# A nanobody against ribosomal protein bS20

The target was bS20, a small, helical, RNA-binding protein of the bacterial small ribosomal subunit.

Target sequence: MANHKSALKRAKQNTIKQMRNRSYKTRLRNMVKKVNQAVEAQSVDEAKTILVETQSIIDKCASKGVIHKNTASRKISRLAKKVEALAG

Starting nanobody: QVQLVESGGSLVQPGGSLRLSCAASGRTDVLEAMGWFRQAPGKEREFVAAIILSSGSTNYADSAKGRFTLSRDNTKNTVYLQMNSLKPDDTAVYYCAAAYDDDDIDNADEYDYWGQGTQVTVSS

Co-folded model of the target and the binder:
């Protein structure tokens, strides 16, 4: 009886982790989209504000293993360059 | 705003060749990837090929490898899909797509802009 309950607990925990990683990936995608949309609209202050939040989410995704650190660094660098070019 | 306009779709015989074009206009500086997807009647949209705009690196679906070549014109923000050795199974509406990010470029959900599509028909 205890072995059955322990197996169910482990299966539930794995499912929760998978759903959490999907949630982080979806939020990351949405935030990247929001930064790019603000750049397209030439909304400098909005782009800078969203960029800060987006960088935090990217770093969190990398620390949780949702994305590789190299991917995170590339995403941050590209978004920052776009926002900087807008301000120039 | 980014707009994508496909052209070049036509009726061709099996074994023939066709070149599709996709011109991107507007704020194209936000784009990191462009690609081609296709949808045959009664089927889901499927990945064909994509290019990472910063590096020129390309990725092809297995069905396209060796027969299709994706290229671009840097001065016109245009990508081309050269399709050789066409088969009836290649019959579909071909859609150009563009993305803010170069991650998972074979996944349609990662693309932010879509063209209206151009019909390719391979028939005797």
């Amino acid at each position: 009886m205890a072995n059955h309950k322990s197996a169910l607990k482990r299966a539930k925990q794995n499912t929760i982790k998978q759903m959490r990683n999907r949630s982080y990936k979806t939020r990351l995608r949405n935030m990247v989209k929001k930064v790019n949309q603000a750049v397209e609209a030439q909304s400098v202050d909005e782009a800078k504000t969203i960029l800060v939040e987006t960088q935090s989410i990217i770093d969190k995704c990398a620390s949780k293993g949702v994305i590789h650190k190299n991917t995170a660094s590339r995403k941050i660098s590209r978004l920052a360059k776009k926002v900087e070019a807008l301000a120039g | 705003q980014v707009q994508l306009v496909e052209s070049g779709g036509s009726l061709v015989q099996p074994g023939g060749s066709l070149r599709l074009s996709c011109a991107a206009s507007g704020r194209t500086d936000v784009l990191e990837a462009m690609g081609w997807f296709r949808q045959a009647p009664g089927k889901e949209r499927e990945f064909v090929a994509a290019i990472i705009l910063s590096s020129g690196s390309t990725n092809y679906a297995d069905s396209a490898k060796g027969r299709f070549t994706l290229s671009r014109d840097n001065t016109k923000n245009t990508v081309y899909l050269q399709m050789n050795s066409l088969k009836p199974d290649d019959t579909a509406v071909y859609y150009c797509a563009a993305a803010y990010d170069d991650d998972d470029i074979d996944n349609a959900d990662e693309y932010d802009y879509w063209g209206q599509g151009t019909q390719v028909t391979v028939s005797s």

The site lay mainly on two helical stretches of the target. One carried Lys25, Arg29 and Lys33, followed by Asn36, Val39 and the acidic Glu40, and the other presented a basic row of Arg74, Lys75, Arg78 and Lys82. Both chains are numbered sequentially, with no antibody numbering scheme, and every mutation was in the nanobody. All structures and outcomes here came from computer prediction, and none was measured in an experiment.

## The rim around Glu40

The first design carried Arg27Gln in CDR1, and computed binding went down sharply. Arg27 had lain against the target's Glu40 and hydrogen bonded to the backbone of Val39 and Glu40. With glutamine, no reliable complex was predicted. That backbone lies near the end of a helix, where exposed carbonyls probably suit a long, positively charged donor.

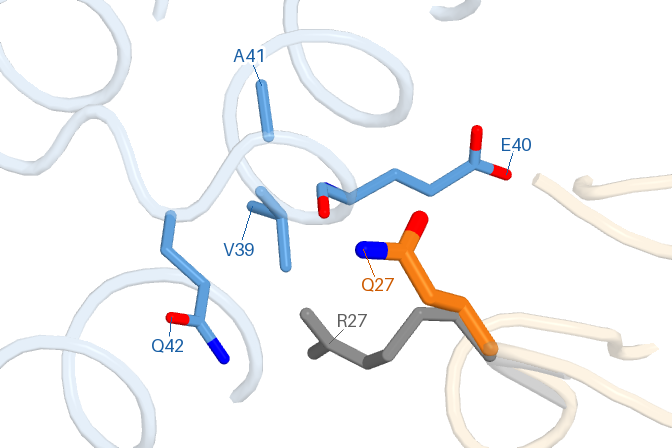
Arg27Gln laid onto the earlier pose near Val39, Glu40 and Gln42, with the old side chain gray, the new one orange and target residues blue. In every panel, a dashed line is a polar contact in that particular model; the text goes by what most predictions agree on, which may be fewer bonds.

Arg27Glu, Val30Leu and Tyr113Leu together were predicted to be severely damaging. All three original residues had touched the target's Glu40, Tyr113 through a hydrogen bond from CDR3. The variant had no dependable pose. Putting an acid beside Glu40 was a plausible cause, but the three effects could not be separated.

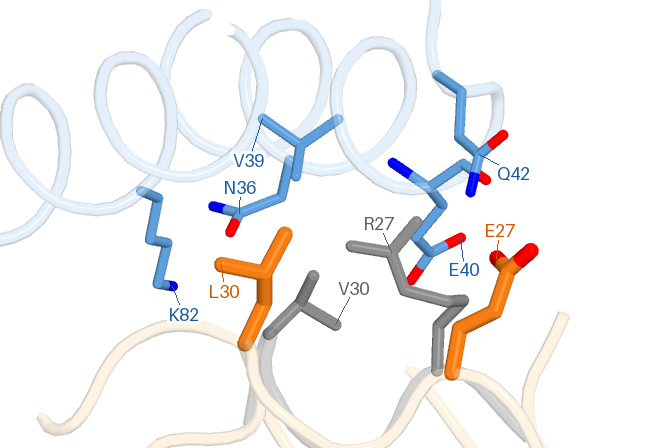
Val30Leu and Arg27Glu laid onto the earlier pose beside target Asn36, Val39, Glu40 and Lys82.

With Tyr100Leu alone, in CDR3, computed binding fell steeply. The tyrosine had packed against the target's Lys33, Asn36 and Glu40 while hydrogen bonding to Glu40. Leucine offers neither a broad ring nor a polar tip, which may explain why the docking became uncertain.

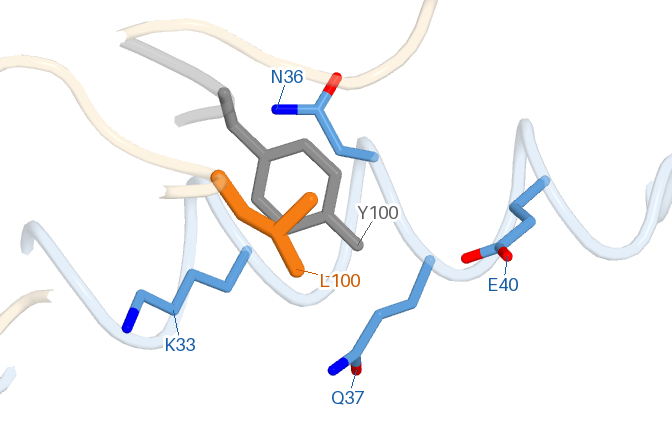
Tyr100Leu with target Lys33, Asn36, Gln37 and Glu40.

## CDR1, CDR3 and the two helices

Val30Thr with Glu32Asp was predicted to be tolerated. Threonine kept valine's packing on the target's Glu40 and its backbone hydrogen bond to Lys82, adding a hydrogen bond to Glu40 and packing on Asn36 and Val39. Asp32 lost glutamate's packing on Arg78 but formed salt bridges with Arg78 and Lys82. The extra contacts brought no net gain, and the starting nanobody remained the best design so far.

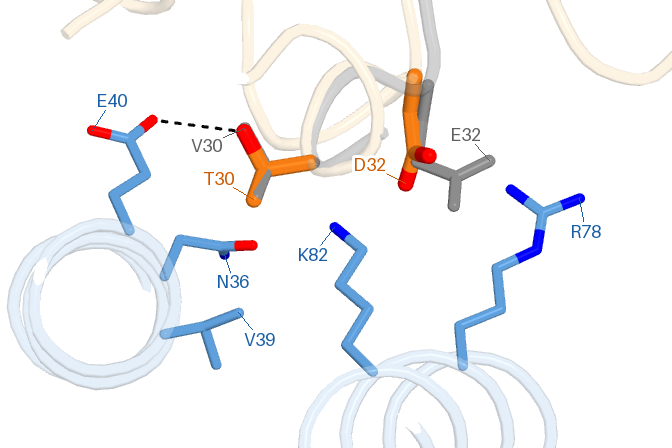
Val30Thr and Glu32Asp with target Asn36, Val39, Glu40, Arg78 and Lys82.

Combining Arg27Trp, Asp102Gln and Asp103Asn sent computed binding far down. The nanobody's Asp102 had formed salt bridges with the target's Arg74 and Arg78, and Asp103 with Lys75. No convincing pose remained. Since replacing Arg27 had been enough to do this before, the result said little about either aspartate.

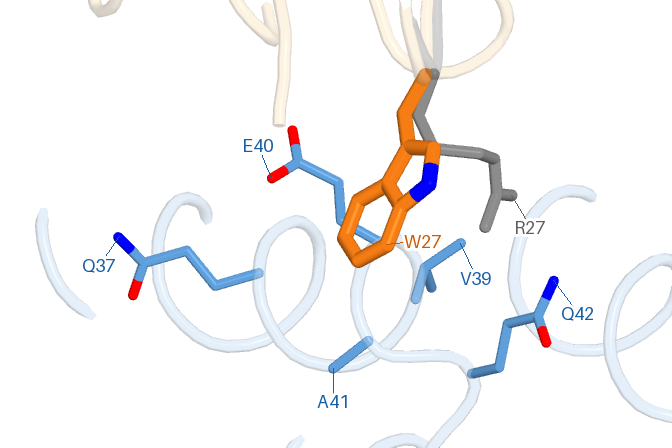
Arg27Trp laid onto the earlier pose near target Val39, Glu40 and Gln42.

Tyr113Asn was predicted to be highly damaging on its own. Tyr113 had hydrogen bonded to the target's Glu40, and without it the complex could not be modelled with confidence. Asparagine can also donate a hydrogen bond, but is probably too short, and the ring may have helped support CDR3.

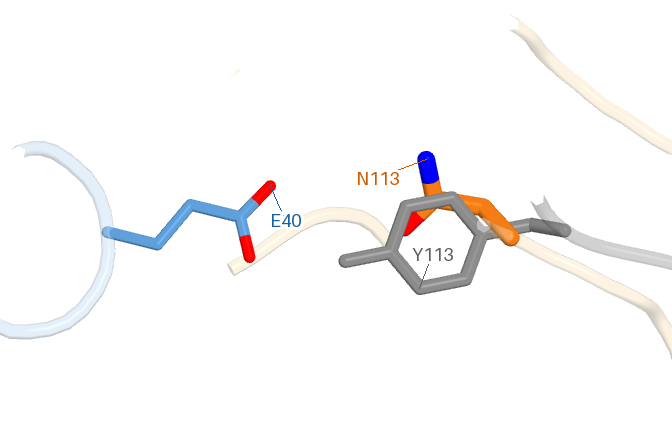
Tyr113Asn and target Glu40.

Glu32Gly left computed binding about level. The packing and salt bridge with the target's Arg78 dwindled to a glancing contact, while the backbone of the nanobody's Tyr100 gained a hydrogen bond to that arginine. This may have compensated, or the salt bridge may have been worth little. The mutation was not kept.

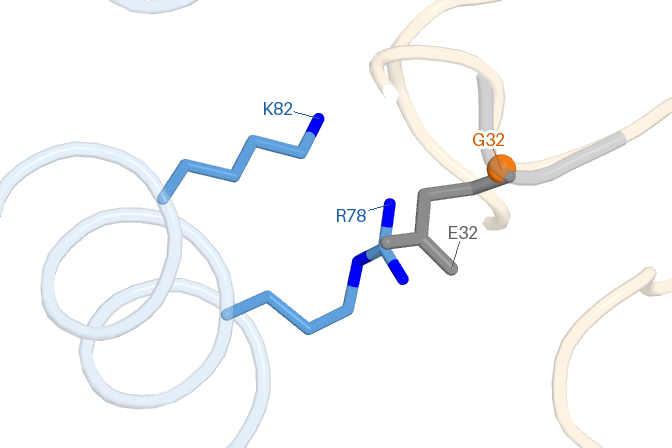
Glu32Gly with target Arg78 and Lys82.

## The face bearing Lys25 and Arg29, and the CDR1 edge

Computed binding went up with Ile105Thr and Asp109Ile, both in CDR3. Position 105 made no lasting contact with either side chain. Asp109 had only grazed the target's Arg29, whereas isoleucine packed against it. Arginine has a hydrocarbon stem that can take a nonpolar partner, and the nanobody's Glu110 had already paired with its charge. That made Ile109 the likelier contributor, though it was not tested alone. This became the best design so far.

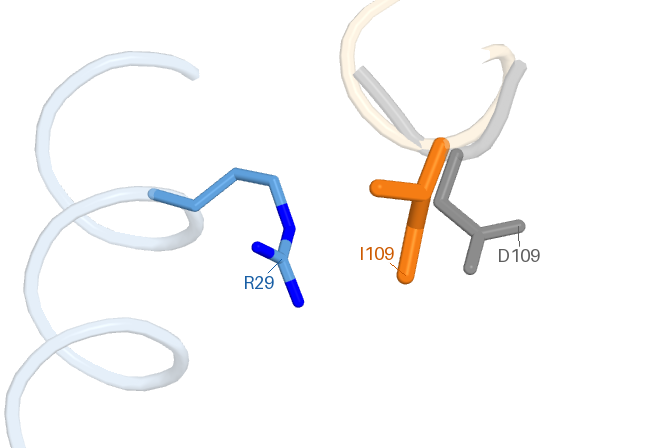
Asp109Ile beside target Arg29.

On that background, Val30Thr by itself made no appreciable difference to computed binding. Threonine again added a hydrogen bond to the target's Glu40 while preserving valine's contacts. Perhaps the new bond only repaid the cost of taking a hydroxyl out of water. Valine stayed.

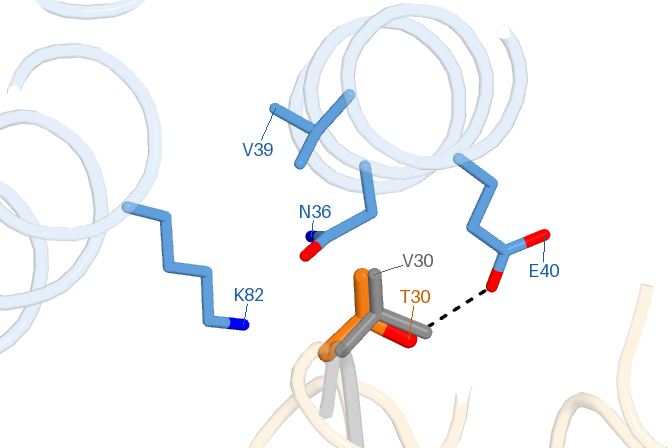
Val30Thr among target Asn36, Val39, Glu40 and Lys82.

Val30Thr paired with Asp104Glu was predicted to be advantageous. Asp104 had formed a salt bridge with the target's Lys25 in the starting complex, but no longer held it in the best design so far. Glutamate, one methylene longer, restored it. Thr30 hydrogen bonded to Glu40 and this time also packed on Asn36 and Val39. Because Val30Thr alone had been neutral, the gain pointed to Glu104, by itself or in concert with the threonine. Both were carried forward.

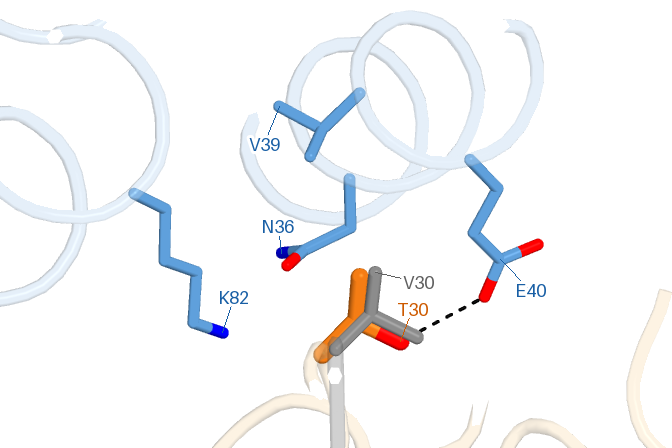
Val30Thr against target Asn36, Val39, Glu40 and Lys82.

Glu32Asp with the reversion Thr105Ile was predicted to be tolerated, and was not adopted. Glu32 by now formed salt bridges with the target's Arg78 and Lys82. Aspartate kept them, losing only the packing on Lys82. Position 105 still had no stable partner, consistent with the earlier gain having come from Ile109.

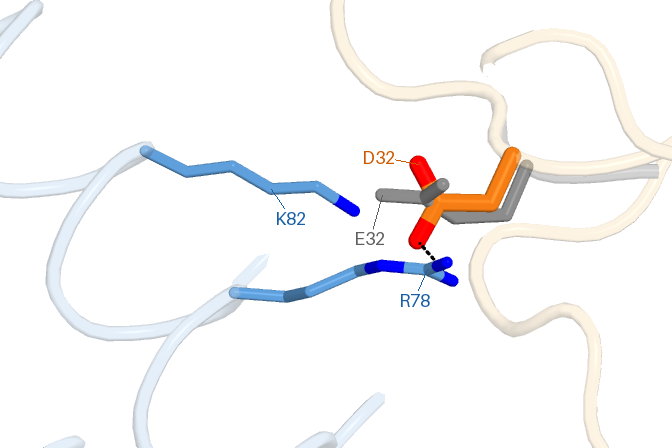
Glu32Asp between target Arg78 and Lys82.

## Arg78 and the central aromatic residue

Asp102Gln alone raised computed binding and gave a new best design so far. It traded salt bridges with the target's Arg74 and Arg78 for packing on Arg78. Elsewhere in the nanobody, Asp103 gained a salt bridge with Arg78, Arg27 packed on Gln42, and Ser54 lost its hydrogen bond to Arg78. Position 102 sat within a run of acidic residues, so removing one charge may have eased their mutual repulsion and let a neighbor engage the arginine.

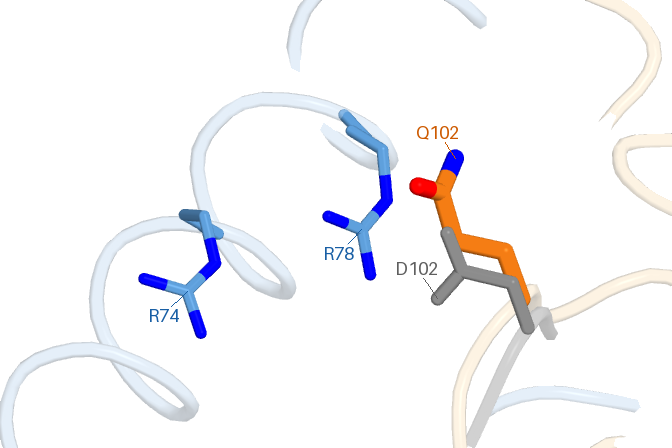
Asp102Gln with target Arg74 and Arg78.

Tyr100Trp with Asp101Tyr drove computed binding down heavily. Tyr100 had been anchored on the target's Lys33, Asn36 and Glu40, with a backbone hydrogen bond to Lys82, and Asp101 had paired with Lys75. The variant found no well-defined pose. Adjacent bulky rings may have crowded the interface, or the lost salt bridge may have mattered.

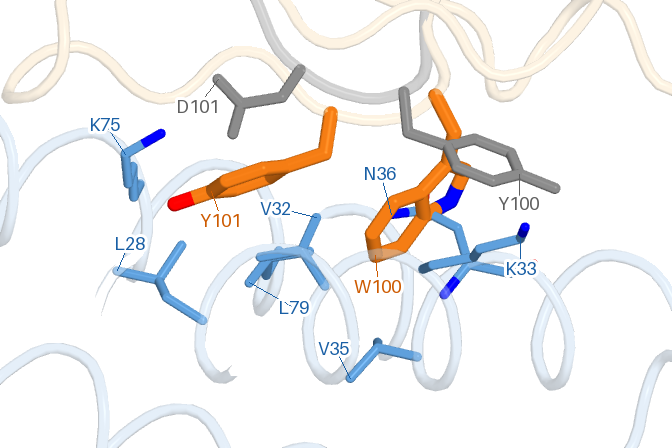
Tyr100Trp and Asp101Tyr laid onto the earlier pose near target Val32, Lys33, Asn36 and Lys75.

The triple mutation Arg27His, Glu32Val and Tyr100Phe was also predicted to be very damaging, and its placement on the target was uncertain. It removed the arginine that had bonded to the backbone of the target's Glu40, the acid that had paired with Arg78 and Lys82, and the tyrosine hydroxyl. With Arg27 gone too, it could not show whether that hydroxyl was needed.

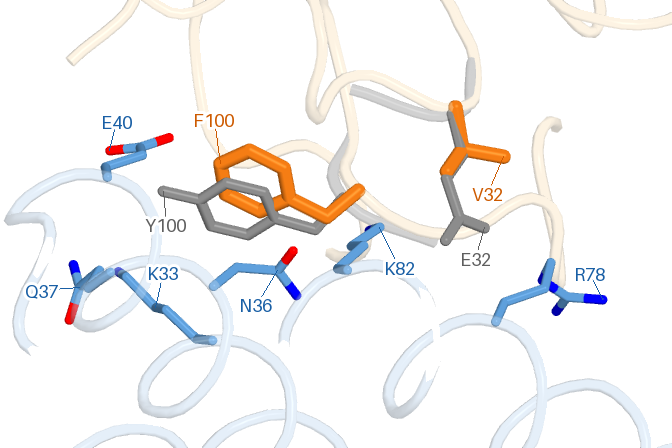
Tyr100Phe and Glu32Val laid onto the earlier pose near target Lys33, Asn36, Glu40, Arg78 and Lys82.

## Val39 and the CDR3 contacts

Asp29Tyr, Ser54Ile and Asn107Asp together improved computed binding, and all three were retained. In CDR1, Asp29 had made no persistent contact, but tyrosine packed on the target's Val39, a nonpolar patch suited to a ring. The nanobody's Tyr100 also gained packing on Gln37. Positions 54, in CDR2, and 107, in CDR3, had no steady partner before or after. Tyr29 offered the most direct explanation, although indirect effects of the other two could not be excluded.

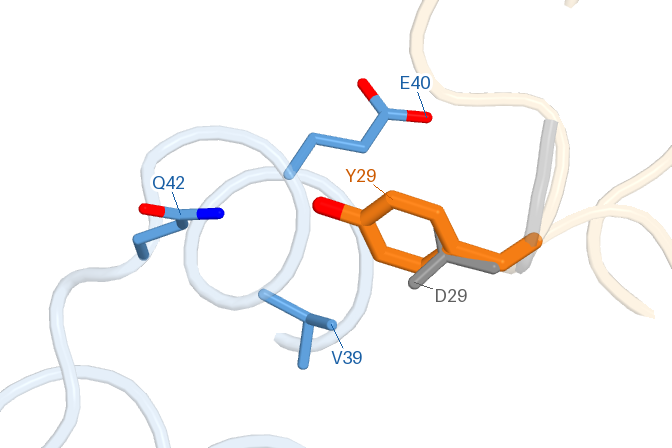
Asp29Tyr near target Val39, Glu40 and Gln42.

Asp103Gly with Tyr113Trp caused a large drop in computed binding and left no trustworthy pose. Asp103 had packed on the target's Lys75 and formed salt bridges with Lys75 and Arg78, while Tyr113 had hydrogen bonded to Glu40. Either change could have been responsible, especially as position 113 had already proved sensitive.

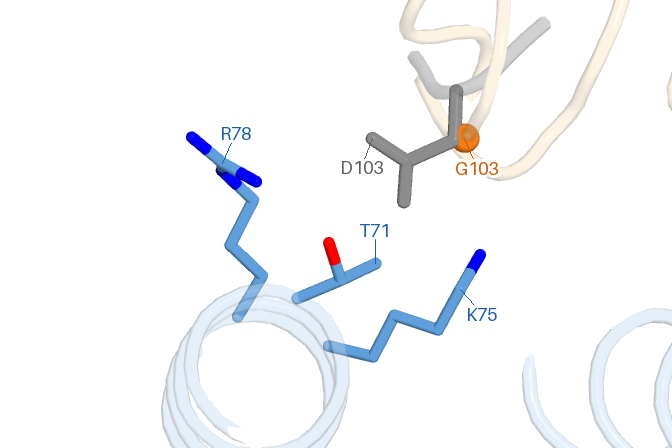
Asp103Gly beside target Thr71, Lys75 and Arg78.

Computed binding went down with Tyr29Phe, Tyr100Trp and Ile109Val, though the pose held. Phe29 still packed on the target's Val39, Val109 on Arg29, and Trp100 reproduced the tyrosine's contacts, including the hydrogen bond to Glu40. However, the nanobody's Thr30 lost its packing on Asn36 and Val39, suggesting a looser fit that could not be pinned on one mutation. Tryptophan at 100 was evidently compatible with docking, which cast more suspicion on Asp101Tyr in the earlier pair.

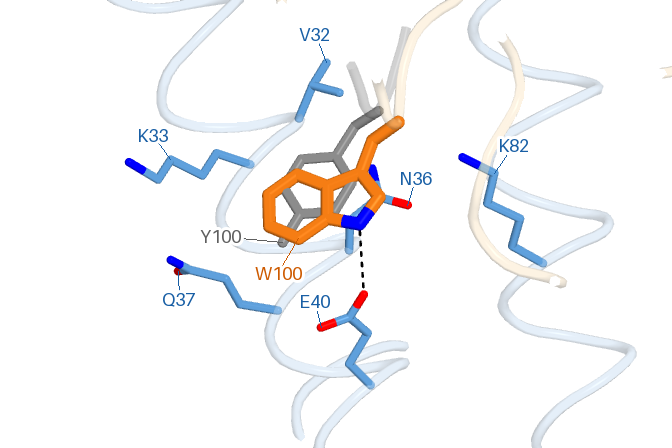
Tyr100Trp with target Lys33, Asn36, Gln37, Glu40 and Lys82.

Restoring two original aspartates, through Gln102Asp and Ile109Asp, was predicted to be damaging. Asp102 regained its salt bridges with the target's Arg74 and Arg78, but the neighboring Asp101 and Asp103 lost theirs with Arg78. Asp109 once more only brushed Arg29. The result agreed with the earlier gains at these positions, without showing how much each contributed.

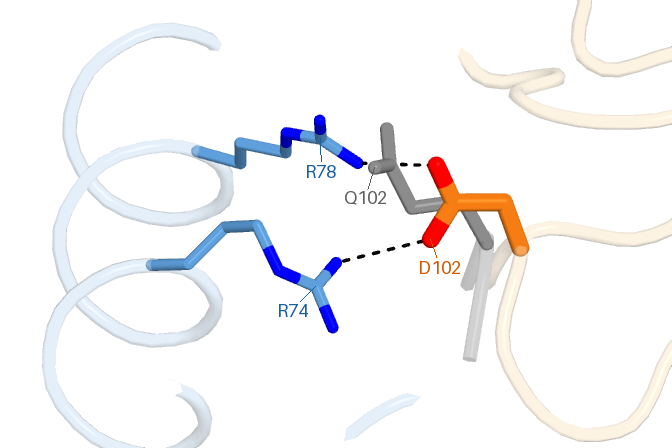
Gln102Asp with target Arg74 and Arg78.

## The whole interface

The best design overall was the one completed by Asp29Tyr, Ser54Ile and Asn107Asp. It also carried Val30Thr, Asp102Gln, Asp104Glu, Ile105Thr and Asp109Ile. Its interface was modelled with confidence, and its computed binding was far above that of the starting nanobody.

Final nanobody: QVQLVESGGSLVQPGGSLRLSCAASGRTYTLEAMGWFRQAPGKEREFVAAIILISGSTNYADSAKGRFTLSRDNTKNTVYLQMNSLKPDDTAVYYCAAAYDQDETDDAIEYDYWGQGTQVTVSS

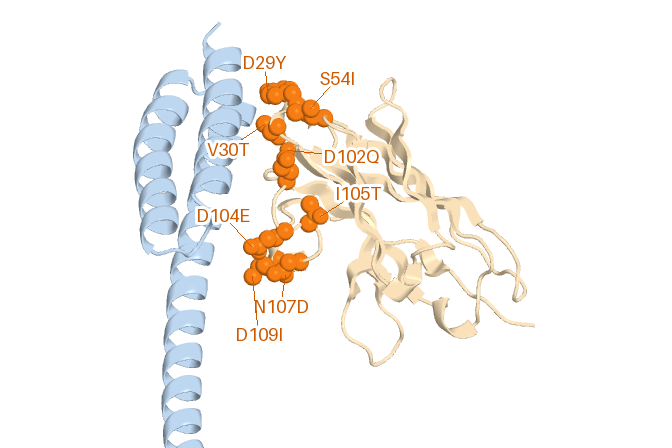
The whole final complex, with the target pale blue, the nanobody pale orange and side chains that differ from the start as orange spheres.

The predictions favored a binder that surrounded the target's Glu40 with hydrogen bond donors: a long, positive arginine at 27 for the backbone, and tyrosines at 100 and 113, with the ring at 100 also covering Lys33 and Asn36. Replacing any of these with the smaller residues tried was enough to lose the pose. On the basic surface, the favored arrangement had aspartates at 101 and 103 for Lys75 and Arg78, and glutamates at 104 for Lys25 and 110 for Arg29. Position 32 was permissive, and 30 accepted valine or threonine.

The predictions also favored a neutral glutamine at 102 against Arg78 and, less certainly, isoleucine at 109 against Arg29 and tyrosine at 29 against Val39. They argued against disturbing the donors around Glu40, and against filling every position with an acid simply because the target is basic.